# Fitting a nanobody to a Bradyrhizobium DUF6894 protein

A surface that mixes oily and charged side chains poses an awkward problem: a binder has to cover the nonpolar parts without stripping water from charges it cannot pair. This site, on a DUF6894 domain-containing protein from Bradyrhizobium, spread such a mixture over helix, strands and loops. Every structure and binding effect described here was computed, and none was measured.

Target sequence: MSRYFFHVVGGDREYRDDNGLRFDSSQDAAAHAAKIAAELAQDGDQYRGFAVVVTDEDDRELKRVFVKLTEASS

Starting nanobody: QVQLQESGGGLVQPGGSLRLSCAASGFTDYIIAMRWYRQAPGEEREFVAFILYTPNLKNYADSVKGRFTISRDNGKNTLYLQMNSLKPEDTAVYFCVALDENGDKSWGQGTQVTVSS

Modelled complex:
């Protein structure tokens, strides 16, 4: 288990994660980041172009998950 | 599966304040995000406030910005909604919703807020 940090970034805004969460792998941390990104996408366009950045304890970027645009109708 | 219990609703005069609580219980290791919604009689359910737990990020419906504050109690999985400068238009049943670690959403039963003279 390692500690991973989940920062939300976009434009000139950044919301840094000071606490982090523990996961067995970076793949599990990336899946968590995808859930955050999906949740942000529900708030219309205000998080357009934002991403959830996963880092380790040394602030190394391991993964970047973009907030998907949900505007397309199907 | 997370169970949610809202409390703190009631009757209040215009300009007054209320603090709603949403206590989470049952199976959960952590909560990803929580929301408050409200529904007035004969109307659609309406978004009120959002909090992301990690990182800490908050957002509000335009109609409540500056009057309502969403917050949480560290380590107790309790969500709050501080409602100030209440108006008759804020009269509704208020629901909390939690997104758990598995991506599942759970809804509370609701608490009535009535703003009237």
């Amino acid at each position: 288990m390692s500690r991973y940090f989940f920062h939300v970034v976009g434009g000139d805004r950044e919301y840094r994660d000071d606490n982090g969460l523990r996961f067995d792998s970076s793949q599990d941390a990336a899946a968590h980041a995808a859930k955050i990104a999906a949740e942000l996408a529900q708030d219309g366009d205000q998080y357009r172009g934002f991403a959830v950045v996963v880092t380790d304890e040394d602030d190394r970027e391991l993964k970047r998950v973009f907030v998907k645009l949900t505007e397309a109708s199907s | 599966q997370v169970q949610l219990q809202e409390s703190g609703g009631g009757l209040v005069q215009p300009g007054g304040s209320l603090r709603l609580s949403c206590a989470a219980s049952g199976f959960t290791d952590y909560i990803i995000a929580m929301r408050w919604y409200r529904q007035a009689p004969g109307e659609e359910r309406e978004f009120v406030a959002f909090i992301l737990y990690t990182p800490n990020l908050k957002n509000y419906a335009d109609s409540v910005k500056g009057r309502f504050t969403i917050s949480r109690d560290n380590g107790k999985n309790t969500l709050y909604l501080q409602m100030n400068s209440l108006k008759p238009e804020d009269t509704a049943v208020y629901f909390c919703v939690a997104l758990d670690e598995n991506g599942d959403k759970s809804w509370g039963q609701g608490t009535q807020v009535t703003v009237s003279s």

Numbering runs sequentially along each chain and follows no antibody scheme. Each design made one edit to the parent, meaning the best nanobody up to that point.

## Pro55Lys

Pro55, in the nanobody's CDR2, nestled among target Phe6, Val8, Tyr15 and Asp17. Judged against the parent, the lysine variant's predicted hold was far looser. No reliable binding geometry emerged. Although Asp17 offered a possible charge partner, a long cation probably suited this mostly nonpolar spot poorly.

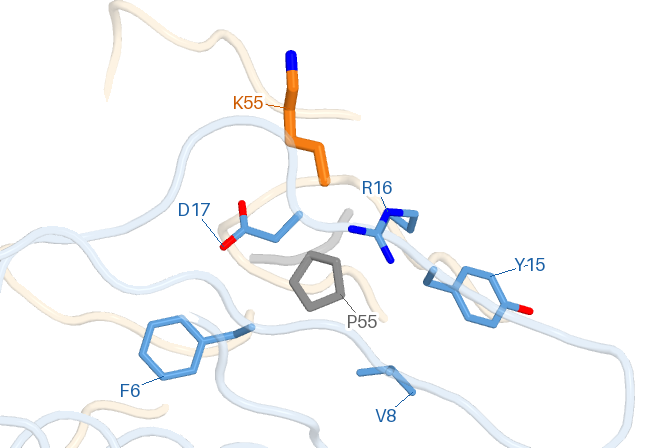
Pro55Lys laid onto the parent's pose, with the old side chain gray, the new one orange, and target Phe6, Val8, Tyr15, Arg16 and Asp17 blue. Here and below, any dashes link polar atoms that lie close in one sampled model; the description keeps to bonds found in a majority of the models.

## Asn102Tyr

Asn102 in CDR3 only grazed target Lys35. In this nanobody, a tyrosine there left predicted binding about the same. The ring also just brushed Lys35, while binder Arg35 gained a hydrogen bond to target Gln42 and binder Ala33 eased off target Glu39. The position seemed too peripheral for extra bulk to help, and Asn102 stayed.

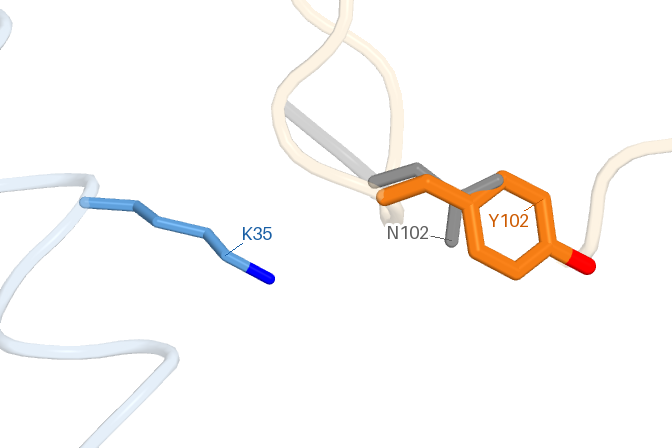
Asn102Tyr beside target Lys35.

## Pro55Tyr

This edit put an aromatic ring where proline met target Phe6, Val8, Tyr15 and Asp17. Predicted binding after the swap was greatly reduced, and the complex could not be modelled with confidence. Aromatic neighbours can welcome another ring, but here there may have been no room for one.

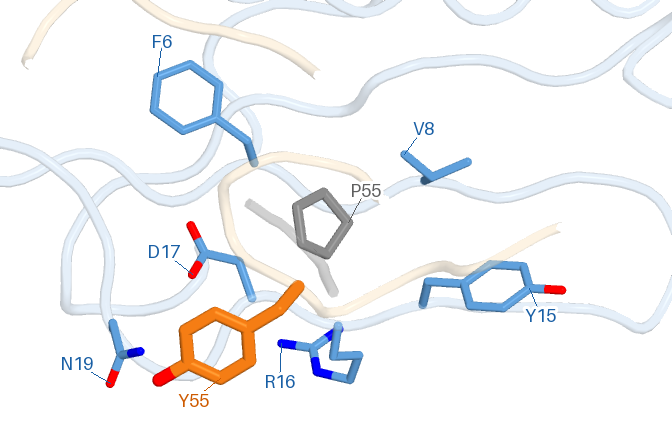
Pro55Tyr overlaid on the parent's pose, near target Phe6, Val8, Tyr15 and Asp17.

## Pro55Phe

Phenylalanine brought a ring without a hydroxyl to the same proline site, by target Phe6, Val8, Tyr15 and Asp17. Compared with the parent, its modelled grip was much weaker, again with no trustworthy pose. Since charged and nonpolar replacements fared alike, proline's compactness or its restraint of the loop backbone probably mattered.

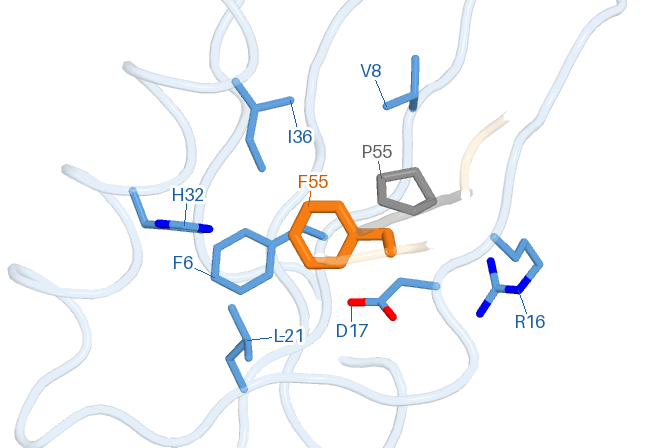
Pro55Phe with target residues including Phe6, Val8, Leu21 and Ile36.

## Leu52Asn

Leu52 in CDR2 rested against Ile36 on the target helix. Changing it to asparagine sharply reduced predicted binding and left the nanobody's placement uncertain. The two side chains are of broadly similar size, so the likely trouble was a polar amide facing a hydrocarbon that could offer it no hydrogen bonds.

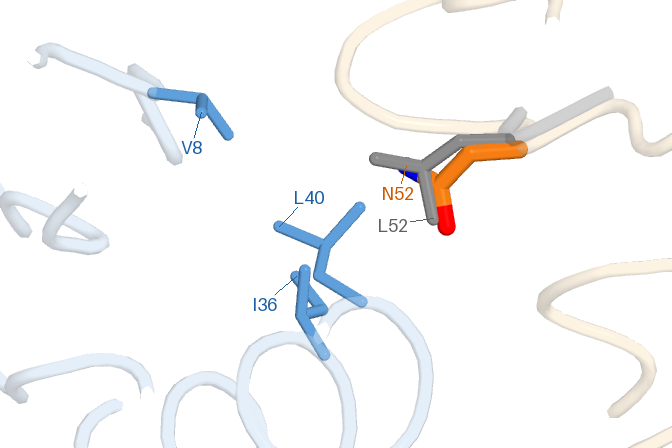
Leu52Asn with target Val8, Ile36 and Leu40.

## Thr54Lys

Thr54 in CDR2 touched target Phe6 and Asp17. With lysine in its place, computed binding fell. The new side chain lay against target Leu21 and made no salt bridge to Asp17, while binder Ile32 and Ala33 lost contact with target Lys35 and Glu39, respectively. The short threonine apparently fitted better, despite the nearby acid.

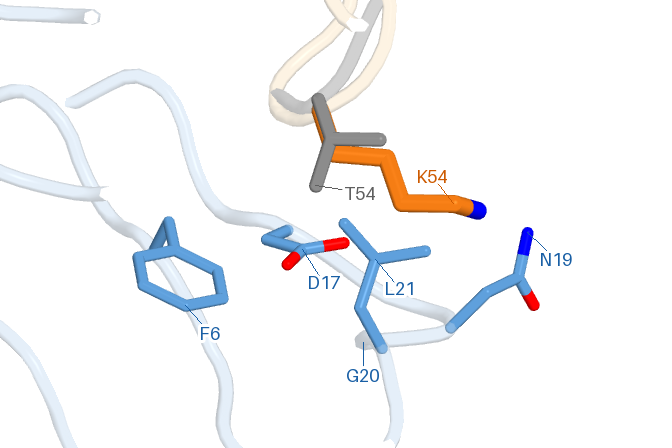
Thr54Lys near target Phe6, Asp17 and Leu21.

## Arg35His

Arg35 in CDR1 formed salt bridges with target Glu39 and Asp43 and hydrogen-bonded to the Glu39 backbone. Next to the parent, the histidine variant had a looser predicted hold. It made only a hydrogen bond to Glu39. Being shorter and mostly uncharged at neutral pH, histidine presumably could not serve both acids.

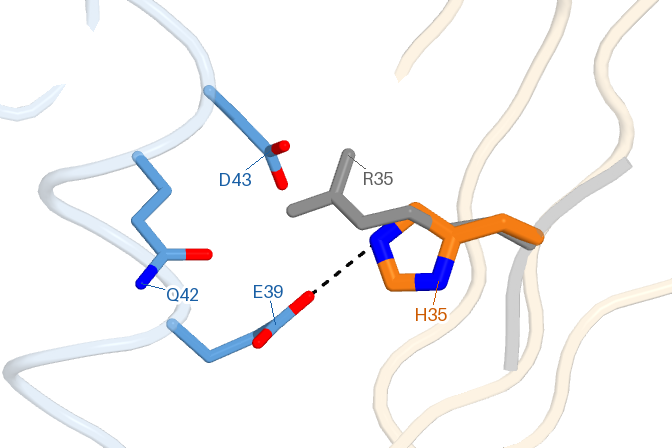
Arg35His facing target Glu39, Gln42 and Asp43.

## Leu57Ile

Leu57 in CDR2 contacted target Val8, Tyr15 and Tyr47. Switching to its isomer boosted predicted binding, and this design became the parent. Ile57 kept Val8 and Tyr15 but left Tyr47. Binder Arg35 gained target Gln42 and binder Ala33 drew back from target Glu39, though both shifts had accompanied Asn102Tyr without benefit. The contacts therefore gave no clear explanation, but branching nearer the backbone may have steadied the segment.

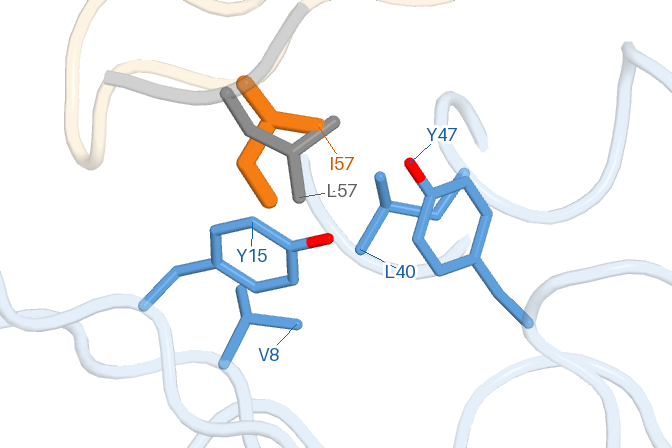
Leu57Ile among target Val8, Tyr15, Leu40 and Tyr47.

## Ala33Ser

In the new parent, Ala33 of CDR1 hardly reached target Glu39. Predicted binding after the edit to serine was essentially unchanged. Ser33 did touch Glu39 and hydrogen-bond to it, but that bond may only have repaid the cost of taking both groups away from water. The edit was not kept.

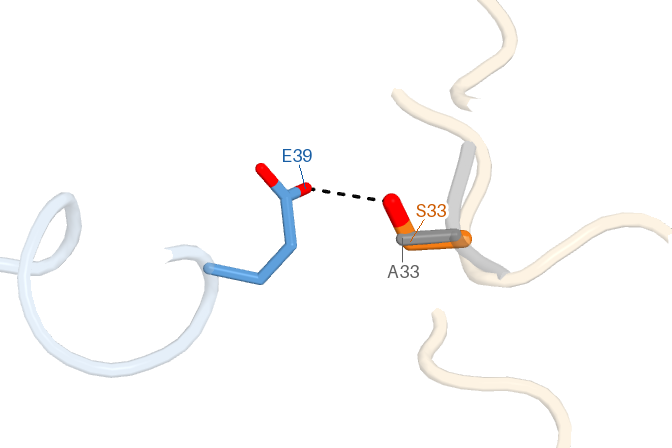
Ala33Ser next to target Glu39.

## Asn59Met

Asn59 in CDR2 hydrogen-bonded to target Tyr47 in this parent. The methionine variant's modelled hold was neither firmer nor looser. Met59 leaned on target Gln46 and Tyr47, while binder Arg35 and Ile57 added contact with target Asp43 and Leu40, respectively. Extra packing seemed to offset the lost hydrogen bond, and Asn59 remained.

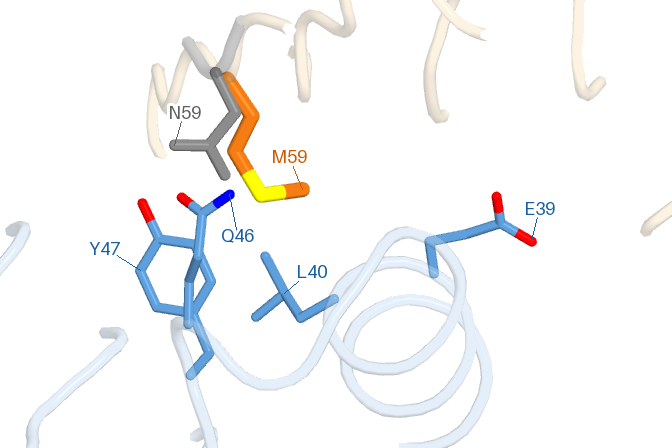
Asn59Met with target Glu39, Leu40, Gln46 and Tyr47.

## Glu101Asp

Glu101 in CDR3 used its backbone to hydrogen-bond to target Lys35. Shortening it to aspartate improved predicted binding, and the edit was carried forward with Leu57Ile.

Asp101 kept the backbone bond and also lay against target His32, hydrogen-bonding to it. Binder Tyr30 traded its His32 contact for a hydrogen bond to the backbone of target Arg22. Binder Ile32 and Thr54 picked up target Ile36 and Phe6, respectively, while binder Lys105 lost its bond to target Gln42. With the charge unchanged, the gain probably came from a better-placed carboxylate and the adjustments around it.

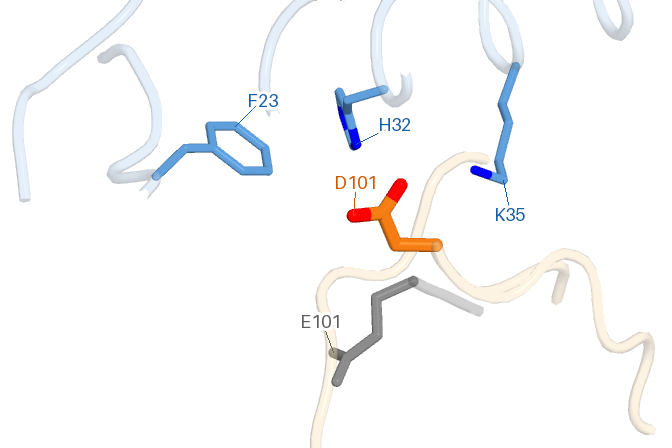
Glu101Asp with target Phe23, His32 and Lys35.

## Gly103Asp

Gly103 in CDR3 made only glancing contact with target Lys35. After the edit to aspartate, expected binding dropped. Asp103 pressed against Lys35, and binder Asp101 gained a salt bridge to that lysine, so the contacts did not account for the loss. The loop may have needed glycine's backbone freedom, or suffered from crowded negative charges.

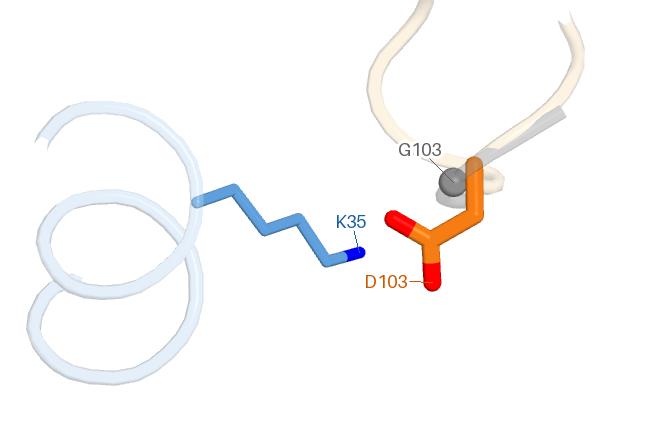
Gly103Asp beside target Lys35.

## Tyr30Ile

Tyr30 in CDR1 covered target Leu21 and Phe23 and hydrogen-bonded to the Arg22 backbone between them. Relative to the parent, the isoleucine variant was predicted to hold less firmly. Ile30 retained both nonpolar contacts but could not bond to the strand, suggesting that hydrophobic contact was only part of tyrosine's contribution.

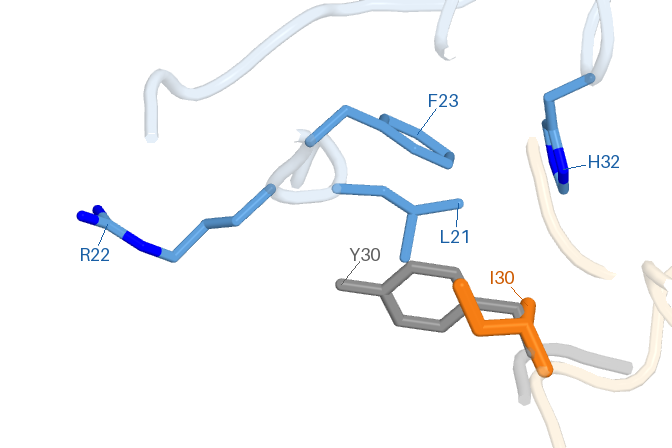
Tyr30Ile with target Leu21, Arg22, Phe23 and His32.

## Arg35Lys

Binder Arg35 still bridged target Glu39 and Asp43. Exchanging it for lysine reduced predicted binding. Both salt bridges survived, so charge pairing alone did not explain the result. Taken with the histidine design, it suggested that arginine's broad guanidinium group spanned the two acids better than either substitute.

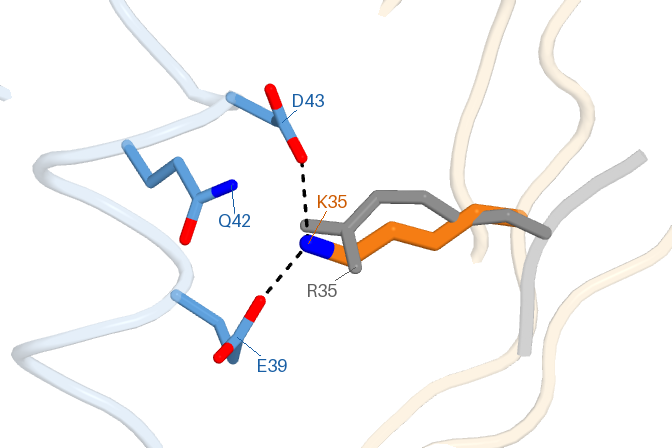
Arg35Lys facing target Glu39, Gln42 and Asp43.

## Ile32Tyr

Ile32 in CDR1 sat on the target helix against His32, Lys35 and Ile36. Computed binding with tyrosine there was weaker. The ring kept His32 and Lys35 but lost Ile36. Binder Tyr30 also let go of target Arg22 and Phe23, and binder Phe50 of target Leu40, although binder Asn59 gained a hydrogen bond to target Asp43. The added bulk probably nudged the interface out of position.

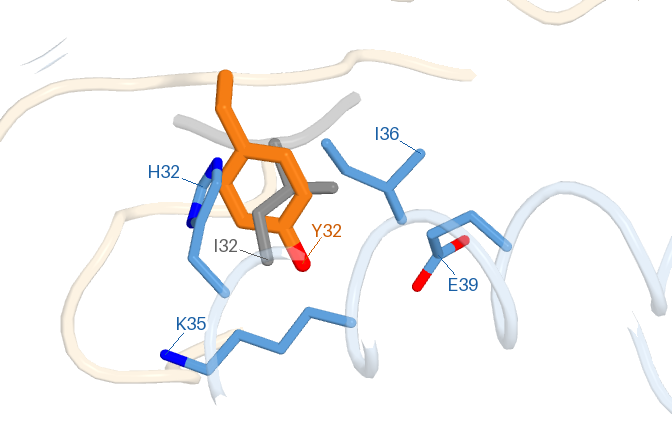
Ile32Tyr with target His32, Lys35, Ile36 and Glu39.

## Asp101Arg

This edit reversed the charge of binder Asp101, which engaged target His32 and Lys35. Judged against the parent, the predicted hold was far looser. Arg101 left both partners and bonded to the backbone of target Arg22, while binder Tyr30 lost that same bond and its contacts with target Leu21 and Phe23. Arginine seemed to displace the tyrosine, and repulsion from Lys35 may have added to the cost.

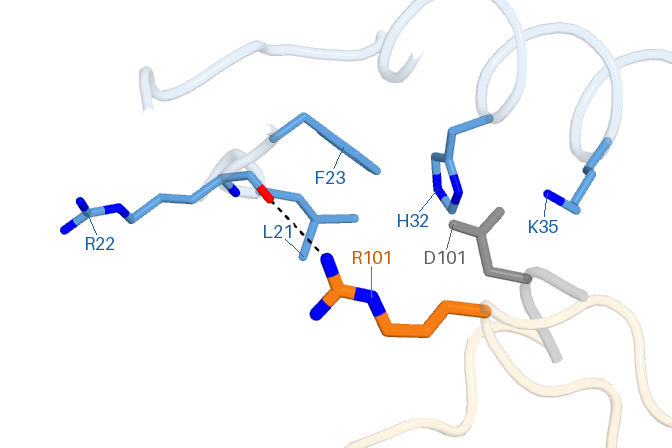
Asp101Arg with target Leu21, Arg22, Phe23, His32 and Lys35.

## Phe50Ile

Phe50 in CDR2 lay against target Leu40. Replacing it with isoleucine cut predicted binding severely. Ile50 no longer reached Leu40 and merely skimmed target Glu39. Although still hydrophobic, the smaller side chain probably left a gap where the ring had been.

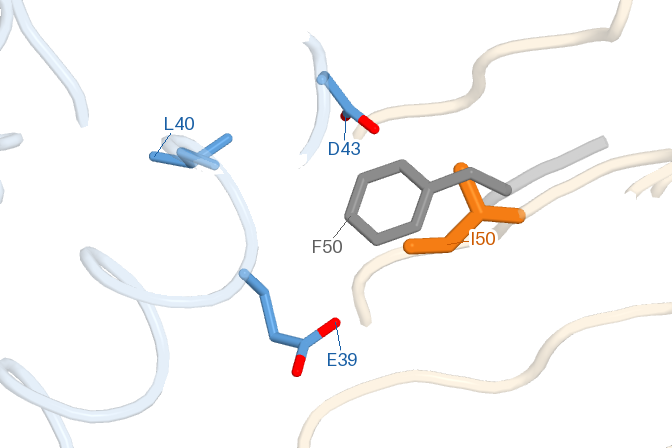
Phe50Ile near target Glu39, Leu40 and Asp43.

## Ile57Thr

Binder Ile57 touched target Val8 and Tyr15. Modelled binding after the edit to threonine was much weaker. Thr57 lost both partners and met target Tyr47, and a new salt bridge from binder Asp101 to target Lys35 did not compensate. Threonine shares isoleucine's branching, so this spot apparently needed nonpolar bulk as well.

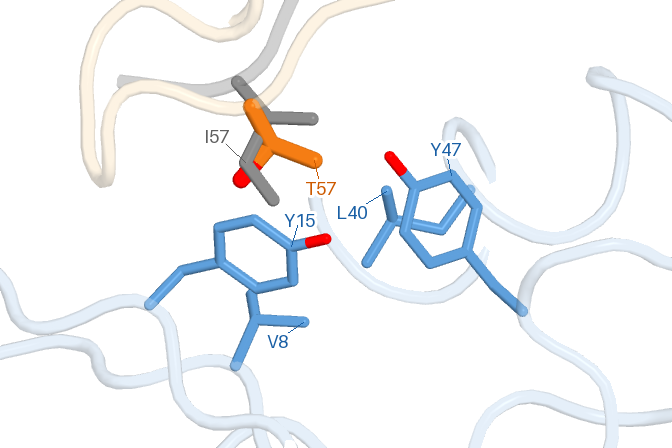
Ile57Thr among target Val8, Tyr15, Leu40 and Tyr47.

## Tyr30Phe

This edit removed just the hydroxyl from binder Tyr30, which contacted target Leu21 and Phe23 and bonded to the Arg22 backbone. The variant's predicted grip was looser than the parent's. Phe30 kept only Leu21. Binder Ile32, Thr54 and Asp101 lost packing against target Ile36, Phe6 and His32, respectively, while binder Ile57 gained target Tyr47. As with Tyr30Ile, the missing hydrogen bond was the likely cause.

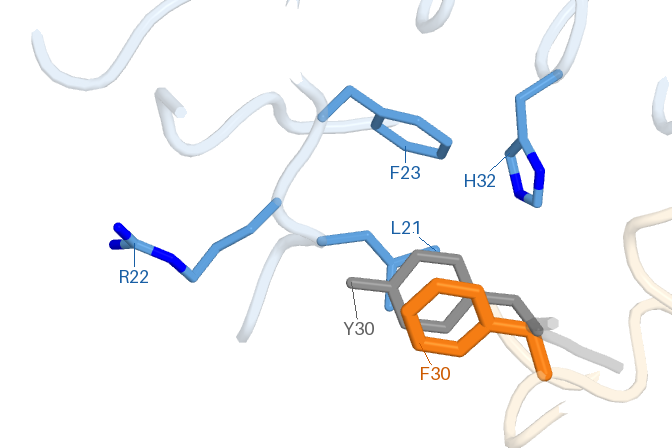
Tyr30Phe with target Leu21, Arg22, Phe23 and His32.

## The resulting nanobody

The best design was Leu57Ile/Glu101Asp. It was predicted to bind far better than the starting nanobody, and its interface was modelled with confidence.

Final sequence: QVQLQESGGGLVQPGGSLRLSCAASGFTDYIIAMRWYRQAPGEEREFVAFILYTPNIKNYADSVKGRFTISRDNGKNTLYLQMNSLKPEDTAVYFCVALDDNGDKSWGQGTQVTVSS

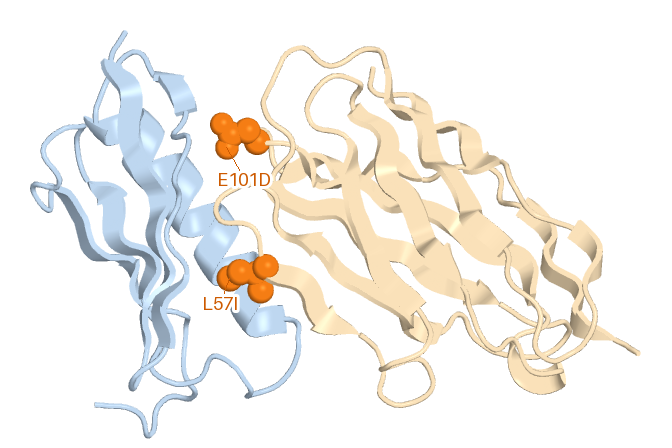
The final complex, with the target pale blue, the nanobody pale orange, and the side chains from Leu57Ile/Glu101Asp as orange spheres.

## What this target wanted from a binder

The predictions favored a closely fitted, largely nonpolar CDR2. Pro55 and Ile57 covered the target patch of Phe6, Val8 and Tyr15, with the short Thr54 alongside, while Leu52 and Phe50 met target Ile36 and Leu40 on the helix. Bulk at 55, polarity at 52 or 57, and a smaller side chain at 50 all brought large predicted losses.

Around that core, they favored polar groups of particular shape and reach: arginine at 35 for target Glu39 and Asp43, aspartate at 101 for target His32, and tyrosine at 30 for the target strand from Leu21 to Phe23. Isoleucine suited binder position 32 better than tyrosine, and glycine suited 103 better than aspartate. Positions 33, 59 and 102 each tolerated the one edit tried, without gain.

The predictions argued against new positive charges at binder positions 54, 55 and 101, and against assuming that an extra hydrogen bond or salt bridge would pay. They favored keeping the chemistry that already matched the target and refining its shape.